User: The target is an HTH luxR-type domain-containing protein from the ac1 cluster.
Target sequence: MVKAAAAQPTVFRESVVQEMTERIQAMNSDTGALDEKLTSRELEILKHLTTGIPLSAIAKQLHISQNTMKTHLRNVYRKLEVDGRHTAVEKAKKLLII
Starting binder sequence: SSPNEYHSFLKSVMKEYYEQAKNMSKEQKKKAAKQFIKILKKLKKAAKSPLFKFMIQQLIEKLEKDPDDALKVIKKLLQ

Modelled complex:
Amino acid sequence: MVKAAAAQPTVFRESVVQEMTERIQAMNSDTGALDEKLTSRELEILKHLTTGIPLSAIAKQLHISQNTMKTHLRNVYRKLEVDGRHTAVEKAKKLLII
Amino acid sequence: SSPNEYHSFLKSVMKEYYEQAKNMSKEQKKKAAKQFIKILKKLKKAAKSPLFKFMIQQLIEKLEKDPDDALKVIKKLLQ
């Protein structure tokens, strides 16, 4: 009997999905370093960094001290493996974080 | 593993989806987008890194916001 189905093209055959899953599992075993998700506050700061305004003005808008802002920024830069504001914003956009 | 490795993986997955779906009919593209979201949810479940899970979730949310235009979303993300 011939199936009347218009066999709809599917994205990713099951074998390809399995390969993707296995690649992720291999990446799981290579997570010896601290691998932290950005906190809600760090995401908020990162979004404000895109505005281009001075860091002191961002700290005022967020109602935090400059020392607290510096601490958050150190954590953001460490987690993204970047060294400054410009690279943090560009990497966050590329990594689909913002 | 590093954020760059996670991004490289997701970029390759997005490229493959784009290549497979770009010439589909409008109705097939709609079904393919829902399929891709299901696959991304499976991949998120397999990932143990909180950062990697978050990155996959962001992609899912961007696709769910505009499910009728997933290829446009993907094309912008690949630029």
The structures and binding effects discussed here are calculated; none has been measured. With the starting design as the baseline, what do p.Gln28Arg on helix 2 and p.Leu77Phe on helix 4 do together?

Advisor: Predicted binding is unchanged, so the baseline stays. In the baseline, Gln28 packs against the target's Pro9; Arg28 instead hydrogen-bonds to that residue's backbone. Leu77 rests on the target's Leu96, and Phe77 does the same. A likely reason for the tie is that one nonpolar side chain replaces another at 77, while position 28 swaps one modest contact for another.

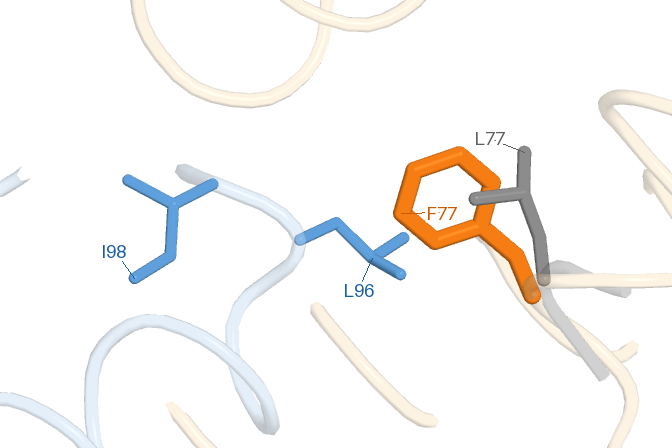
Close-up of p.Leu77Phe near target Leu96 and Ile98, with the old side chain in gray, the new one in orange and the target's residues in blue. Throughout, dashed lines are the polar contacts of just the one model drawn; only those that persist from model to model count as bonds in the text.

User: Against the same baseline, what about p.Gln28Met with p.Lys31Arg, both on helix 2?

Advisor: This mutant ranks level with the baseline, which is kept. Met28 still packs on the target's Pro9, as Gln28 does. Position 31 has no lasting target contact with either Lys or Arg, and both carry a positive charge. Binder Ser1 loses a backbone hydrogen bond to the target's Asp30, with no visible penalty in the ranking. The small change in contacts probably explains the small effect.

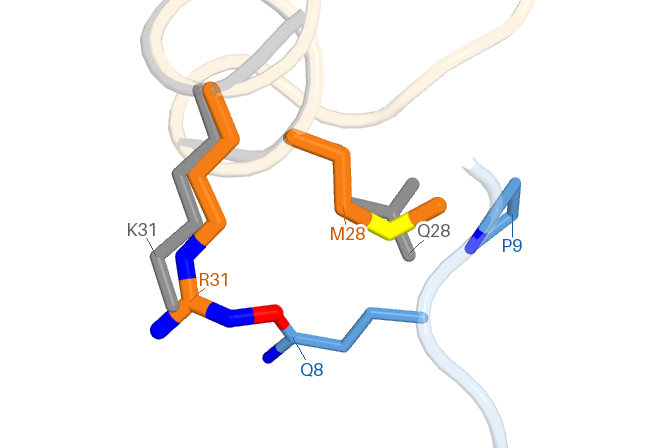
Close-up of p.Gln28Met and p.Lys31Arg near target Gln8 and Pro9.

User: Now three mutations on helix 1: p.Asn4Lys, p.Tyr6Phe and p.Phe9Arg?

Advisor: The triple mutant ranks far lower and is dropped. In the baseline, Phe9 packs among the target's Met20, Arg23, Ile24 and Met27. Tyr6 packs on Met27 and hydrogen-bonds to the target's Asp35, while Asn4 only grazes the target's Lys91. The mutant's predicted pose is too uncertain to read new contacts from. One plausible factor is Arg9, which would bring a positive charge to a largely nonpolar patch that also holds the target's Arg23. The three mutations were never separated, so the loss can't be assigned to any one of them.

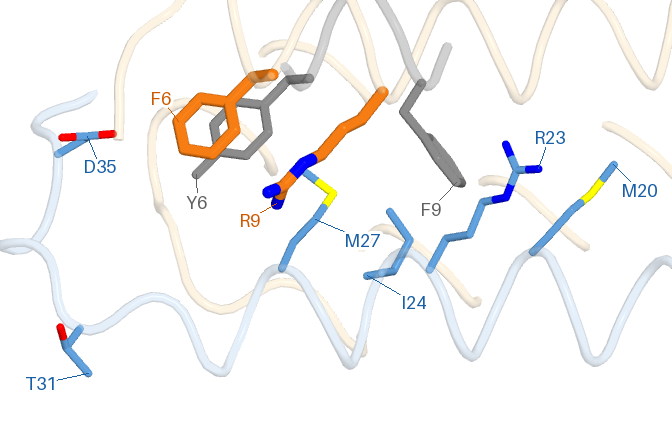
Close-up of p.Phe9Arg and p.Tyr6Phe near target Met20, Arg23, Ile24, Met27, Thr31 and Asp35.

User: What happens with p.Ser49Asn, in the loop before helix 3, plus p.Lys62Phe on helix 3?

Advisor: There is no real change in rank, and the baseline remains. Ser49 hydrogen-bonds to the target's Asp35, whereas Asn49 makes only slight contact with the target's Asn28 and Asp35. Lys62 starts with a light touch on Leu96 and Ile98 of the target; Phe62 packs on Leu96. Tyr6 also loses its hydrogen bond to Asp35. Perhaps the added nonpolar contact offsets the lost polar ones, though the pair can't show that.

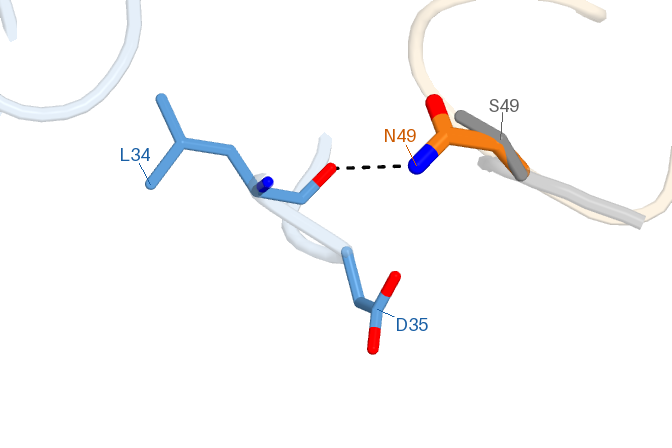
Close-up of p.Ser49Asn near target Leu34 and Asp35.

User: Next, three changes to Asn: p.Gln20Asn on helix 1, with p.Phe54Asn and p.Gln58Asn on helix 3?

Advisor: Predicted binding is improved, and this mutant becomes the new baseline. Gln20 packs on the target's Val11 and hydrogen-bonds to the backbone of Phe12; Asn20 hydrogen-bonds to the backbone of Val11 instead. Phe54 gives up its packing on the target's Lys37, Leu43 and Ile97, and Asn54 hydrogen-bonds to the backbone of Ile97. Gln58 barely meets Leu96 and Ile97, but Asn58 hydrogen-bonds to the backbone of both. The gain may come from polar side chains pairing with exposed backbone near the target's C-terminal end. The three mutations share the credit.

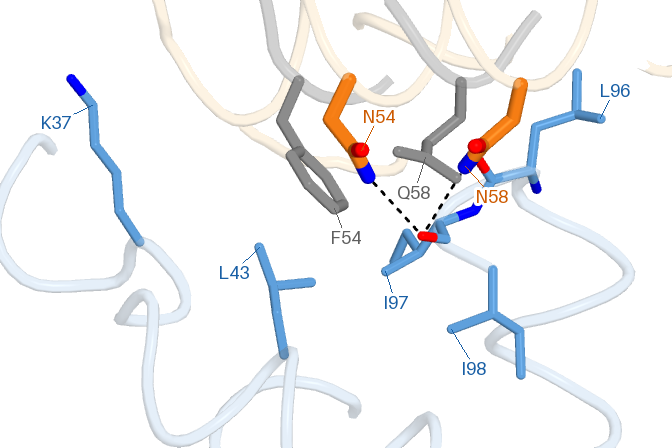
Close-up of p.Phe54Asn and p.Gln58Asn near target Lys37, Leu43, Leu96, Ile97 and Ile98.

User: From that new baseline, how do p.Ser1Leu, p.Ile39Val and p.Met55Lys fare as a set?

Advisor: Far lower in rank, so the Asn-bearing baseline stands. Ser1 hydrogen-bonds to the target's Asp30, while Leu1 packs on its Met27. On helix 2, Val39 keeps Ile39's packing on the target's Phe12 and Val17. On helix 3, Met55 packs on Leu96 and Ile97; Lys55 keeps Leu96, loses Ile97 and gains a hydrogen bond to the backbone of Leu95. A charged side chain in that nonpolar spot is a reasonable suspect, but this set alone doesn't isolate it.

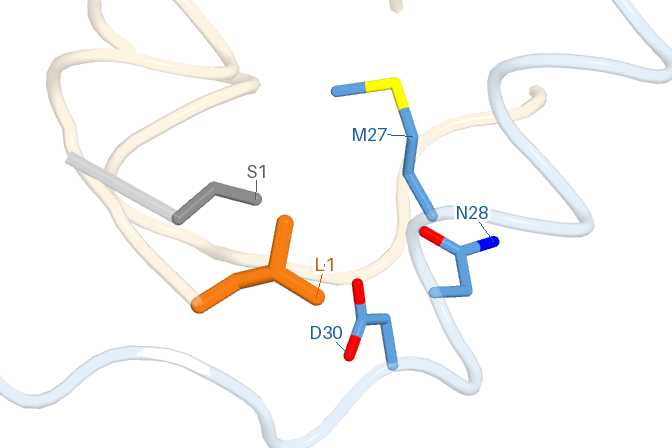
Close-up of p.Ser1Leu near target Met27, Asn28 and Asp30.

User: And p.Lys31Ala alone, on helix 2?

Advisor: Predicted binding is unchanged, and the baseline is kept. Lys31 packs on the target's Gln8; the much shorter Ala31 sits against Pro9 instead. Ser1 loses its hydrogen bond to Asp30. The long, charged side chain at 31 seems to matter little here, perhaps because its contact is a minor one.

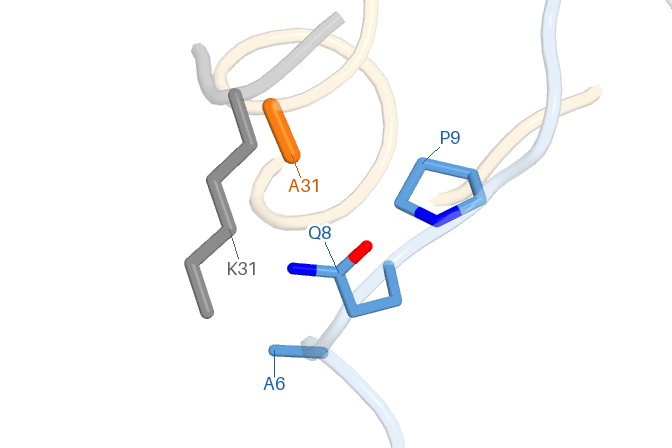
Close-up of p.Lys31Ala near target Ala6, Gln8 and Pro9.

User: What does p.Ser49Asp do by itself?

Advisor: It ranks higher, and p.Ser49Asp joins the baseline. By this stage Ser49 only brushes the target's Asn28. Asp49 forms a salt bridge with the target's Lys37, a pairing of opposite charges that probably accounts for the gain. Elsewhere, Gln35 picks up packing on the target's Thr10, while Lys31 lets go of Gln8.

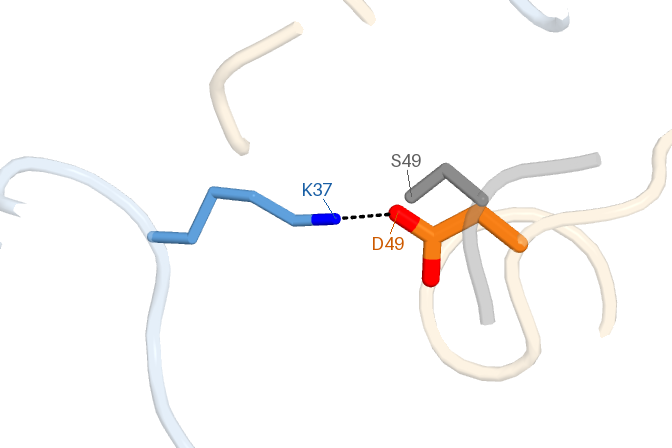
Close-up of p.Ser49Asp near target Lys37.

User: With Asp49 in place, what of its neighbor, p.Lys48Thr?

Advisor: The rank is about the same, so Lys48 stays. Its backbone hydrogen-bonds to the target's Asn28 and its side chain packs there. Thr48 keeps both contacts and adds a side-chain hydrogen bond to the same residue. Since the backbone bond survives the mutation, the position may not depend much on which side chain it carries. The extra hydrogen bond brings no predicted benefit.

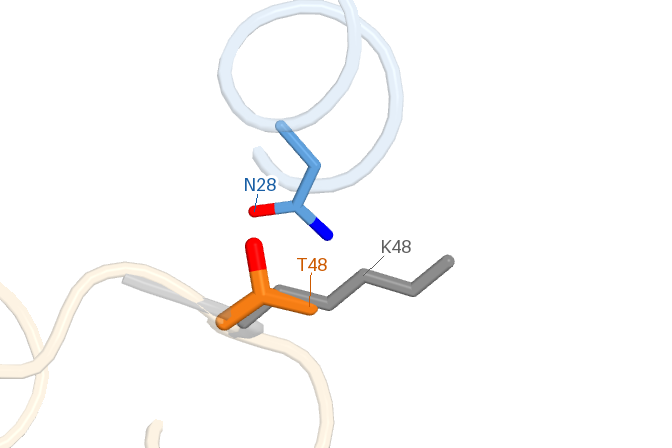
Close-up of p.Lys48Thr near target Asn28.

User: On helix 1, what do p.Glu16Ile and p.Tyr17Trp do together?

Advisor: They leave predicted binding unchanged, and the baseline holds. Glu16 and Ile16 both pack on the target's Phe12. Tyr17 and Trp17 both pack on Val11 and Phe12. Asn20 trades its hydrogen bond to the backbone of Val11 for packing on that residue. Trading one aromatic ring for another at 17 probably preserves most of what matters there.

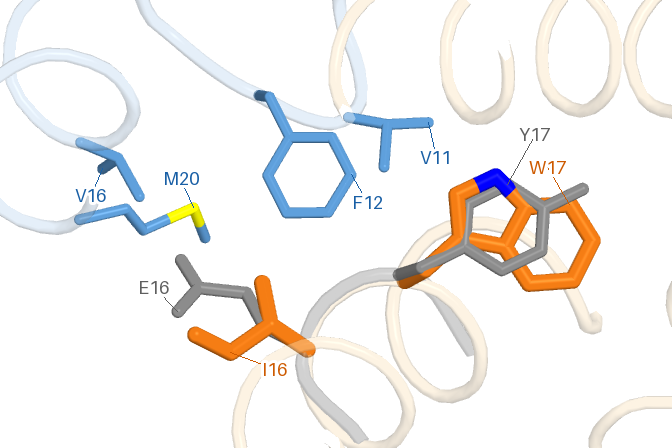
Close-up of p.Glu16Ile and p.Tyr17Trp near target Val11, Phe12, Val16 and Met20.

User: What about a negative charge on helix 2, p.Gln28Glu?

Advisor: This one also ties with the baseline, which doesn't move. In the current model Gln28 has no lasting contact, whereas Glu28 packs on the target's Pro9. Gln35 loses its packing on Thr10. Pro9 offers no charge for Glu28 to pair with, which may be why the new contact adds nothing.

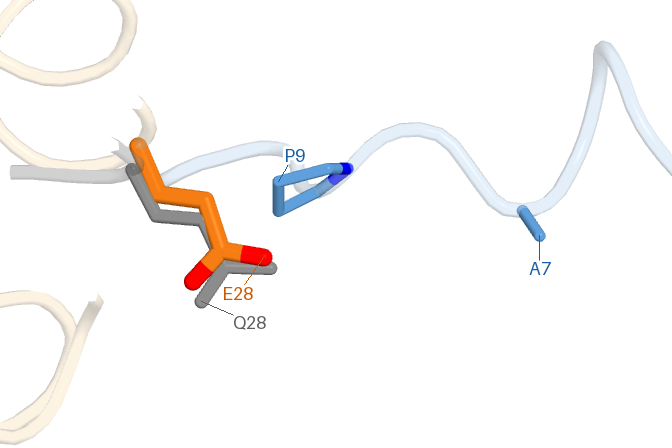
Close-up of p.Gln28Glu near target Ala7 and Pro9.

User: At the start of helix 1, what do p.Ser2Leu and p.Asn4Glu do as a pair?

Advisor: The pair ranks higher, and both mutations enter the baseline. Ser2 has no steady target contact; Leu2 packs on the target's Lys37. Asn4 barely reaches Lys91 and Leu95, while Glu4 packs on both and forms a salt bridge with Lys91. Glu4 also lies near the target's Glu81, a like charge that could offset some of the benefit. The attraction between Glu4 and Lys91 is a likely contributor, but Leu2 arrived with it and the two were not tested apart.

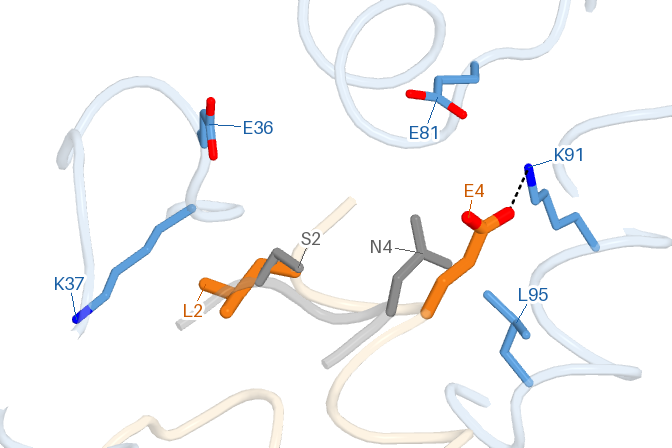
Close-up of p.Asn4Glu and p.Ser2Leu near target Glu36, Lys37, Glu81, Lys91 and Leu95.

User: Returning to helix 3, what does p.Met55Arg do on its own?

Advisor: It ranks far lower, so Met55 is retained. Met55 packs on the target's Leu96 and Ile97. Arg55 keeps Leu96, loses Ile97 and hydrogen-bonds to the backbone of Leu95. The new hydrogen bond evidently doesn't make up for the change, probably because a positive charge suits this nonpolar surface poorly. The earlier set containing p.Met55Lys fits the same reading.

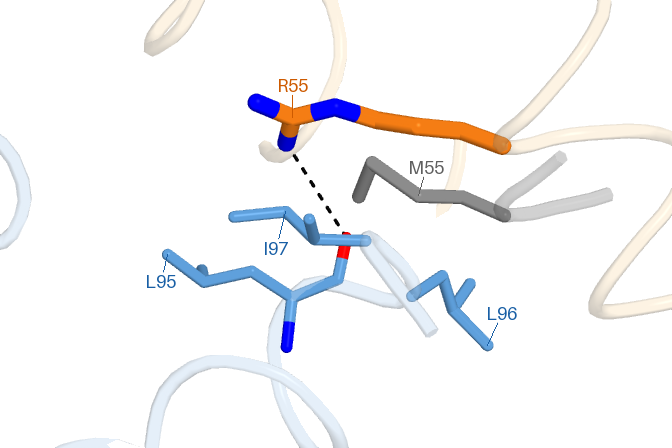
Close-up of p.Met55Arg near target Leu95, Leu96 and Ile97.

User: How about p.His7Ser and p.Ala21Gly on helix 1, with p.Asp49Glu in the loop?

Advisor: Predicted binding is reduced, and the baseline is unaltered. His7 hydrogen-bonds to the backbone of the target's Lys94 and packs on Leu95; Ser7 still packs on Leu95 but bonds to that residue's backbone. Ala21's light touch on Val11 disappears with Gly21. Asp49 and Glu49 both make only slight contact with Asn28 and Lys37, so the salt bridge seen earlier is not a constant feature of the models. The contacts don't single out a cause.

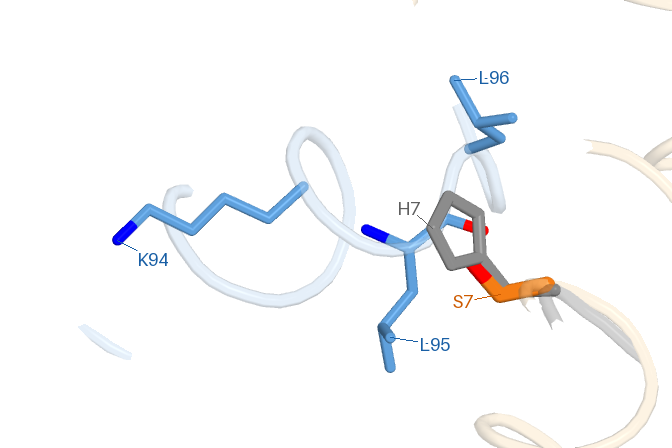
Close-up of p.His7Ser near target Lys94, Leu95 and Leu96.

User: And p.Ala47Asp, in the loop between helices 2 and 3?

Advisor: Its rank is far lower, and Ala47 stays. Ala47 lies lightly against the target's Ile24 and Asn28. With Asp47 the predicted pose is unreliable, so there are no trustworthy new contacts to compare. Replacing a small, nonpolar side chain with a larger, charged one beside Ile24 may be the problem.

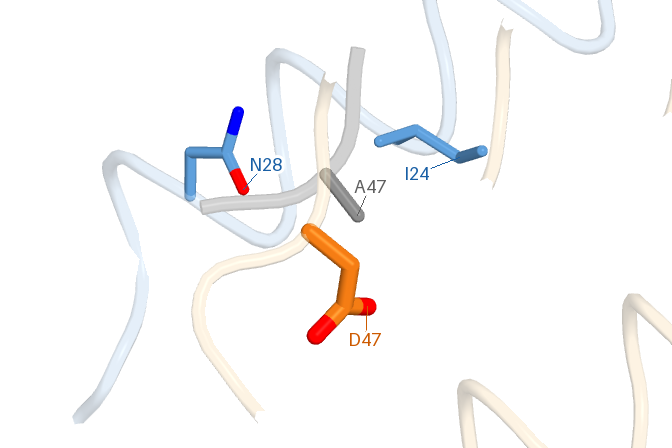
Close-up of p.Ala47Asp, laid onto the earlier design's pose, near target Ile24 and Asn28.

User: What of p.His7Phe on helix 1 with p.Gln35Asn and p.Leu43Phe on helix 2?

Advisor: No predicted difference, so the baseline carries on. Phe7 loses His7's hydrogen bond to the backbone of Lys94 but packs on Leu95 and Leu96. Gln35 hydrogen-bonds to the backbones of Pro9 and Val11 and packs on Thr10; Asn35 drops only the Pro9 bond. Leu43 and Phe43 both pack on the target's Met20 and Ile24. Losses and gains may roughly cancel across the three.

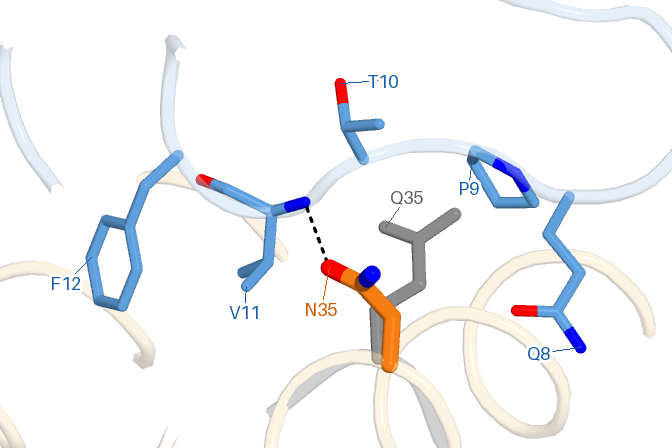
Close-up of p.Gln35Asn near target Gln8, Pro9, Thr10, Val11 and Phe12.

User: Does p.Gln35Val, alone, behave differently?

Advisor: No, its rank is about the same, and Gln35 remains in the baseline. Val35 can't make the side-chain hydrogen bonds to the backbones of Pro9 and Val11, and it no longer packs on Thr10. It packs on Val11 instead, a nonpolar contact that may compensate.

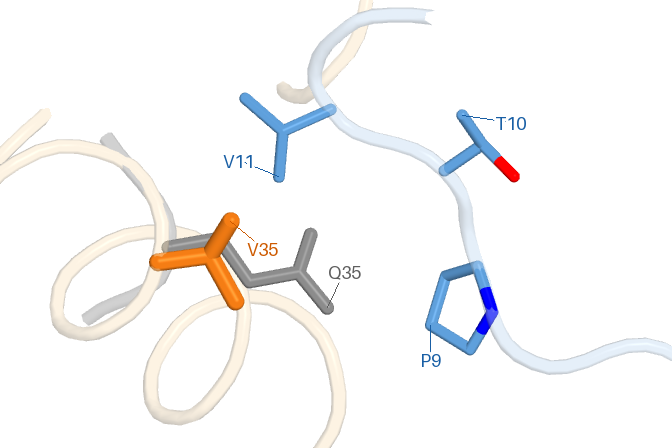
Close-up of p.Gln35Val near target Pro9, Thr10 and Val11.

User: Finally, p.Asp49Thr in the loop with p.Lys62Gly on helix 3?

Advisor: The double mutant ranks far lower and is not carried forward. Asp49 lightly touches the target's Asn28 and Lys37; Thr49 touches only Asn28. Lys62 packs on Leu96, but Gly62 has no steady contact. Losing a negative charge near Lys37 and a side chain over Leu96 could both hurt, and the pair doesn't reveal their shares.

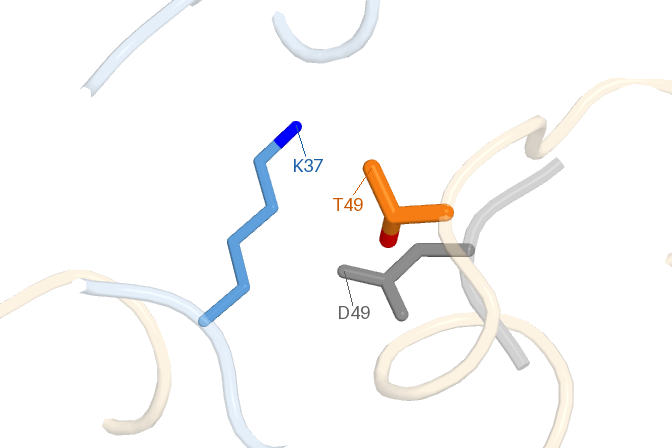
Close-up of p.Asp49Thr near target Lys37.

User: Which design is best overall, and what does this target want from a binder?

Advisor: The best is the baseline carrying p.Ser2Leu, p.Asn4Glu, p.Gln20Asn, p.Ser49Asp, p.Phe54Asn and p.Gln58Asn, which ranks far higher than the start.
Final binder sequence: SLPEEYHSFLKSVMKEYYENAKNMSKEQKKKAAKQFIKILKKLKKAAKDPLFKNMIQNLIEKLEKDPDDALKVIKKLLQ

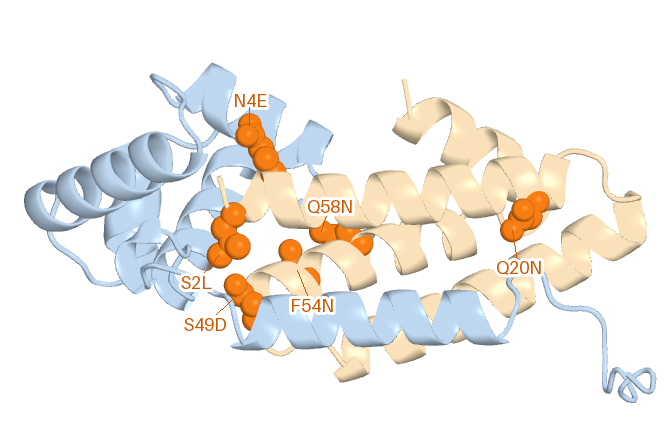
The whole final complex, with the target in pale blue, the binder in pale orange and the side chains that differ from the start as orange spheres.

The predictions favor a nonpolar core. Binder Phe9, Leu43 and Phe52 cover the target's Met20, Ile24 and Met27, while Tyr17, Phe36 and Ile39 gather around its Phe12. Phe36 and Phe52 were never varied, so their importance is inferred from contacts alone. Leu43 and Tyr17 appear to tolerate larger aromatic side chains.

Position 55 gives the clearest warning: keep Met against the target's Leu96 and Ile97, and avoid Arg, and probably Lys. Ala47 should not become Asp, and Arg at position 9 looks risky, though it was tried only in company.

Around that core, the predictions favor polar side chains matched to particular partners. Asp49 near the target's Lys37 has the best support, since p.Ser49Asp was tested alone; Glu and Thr there appeared only in mutants that ranked lower. Glu4 near Lys91, with Leu2 beside Lys37, is favored as a pair. Asn at 20, 54 and 58, bonding to target backbone, is favored as a group. At 62, a side chain that covers Leu96 seems wiser than Gly, with the same caution about combined mutations.

Positions 28, 31 and 35 are forgiving. Several different side chains leave predicted binding unchanged there, so a new contact at one of them is not, by itself, a sign of a better design.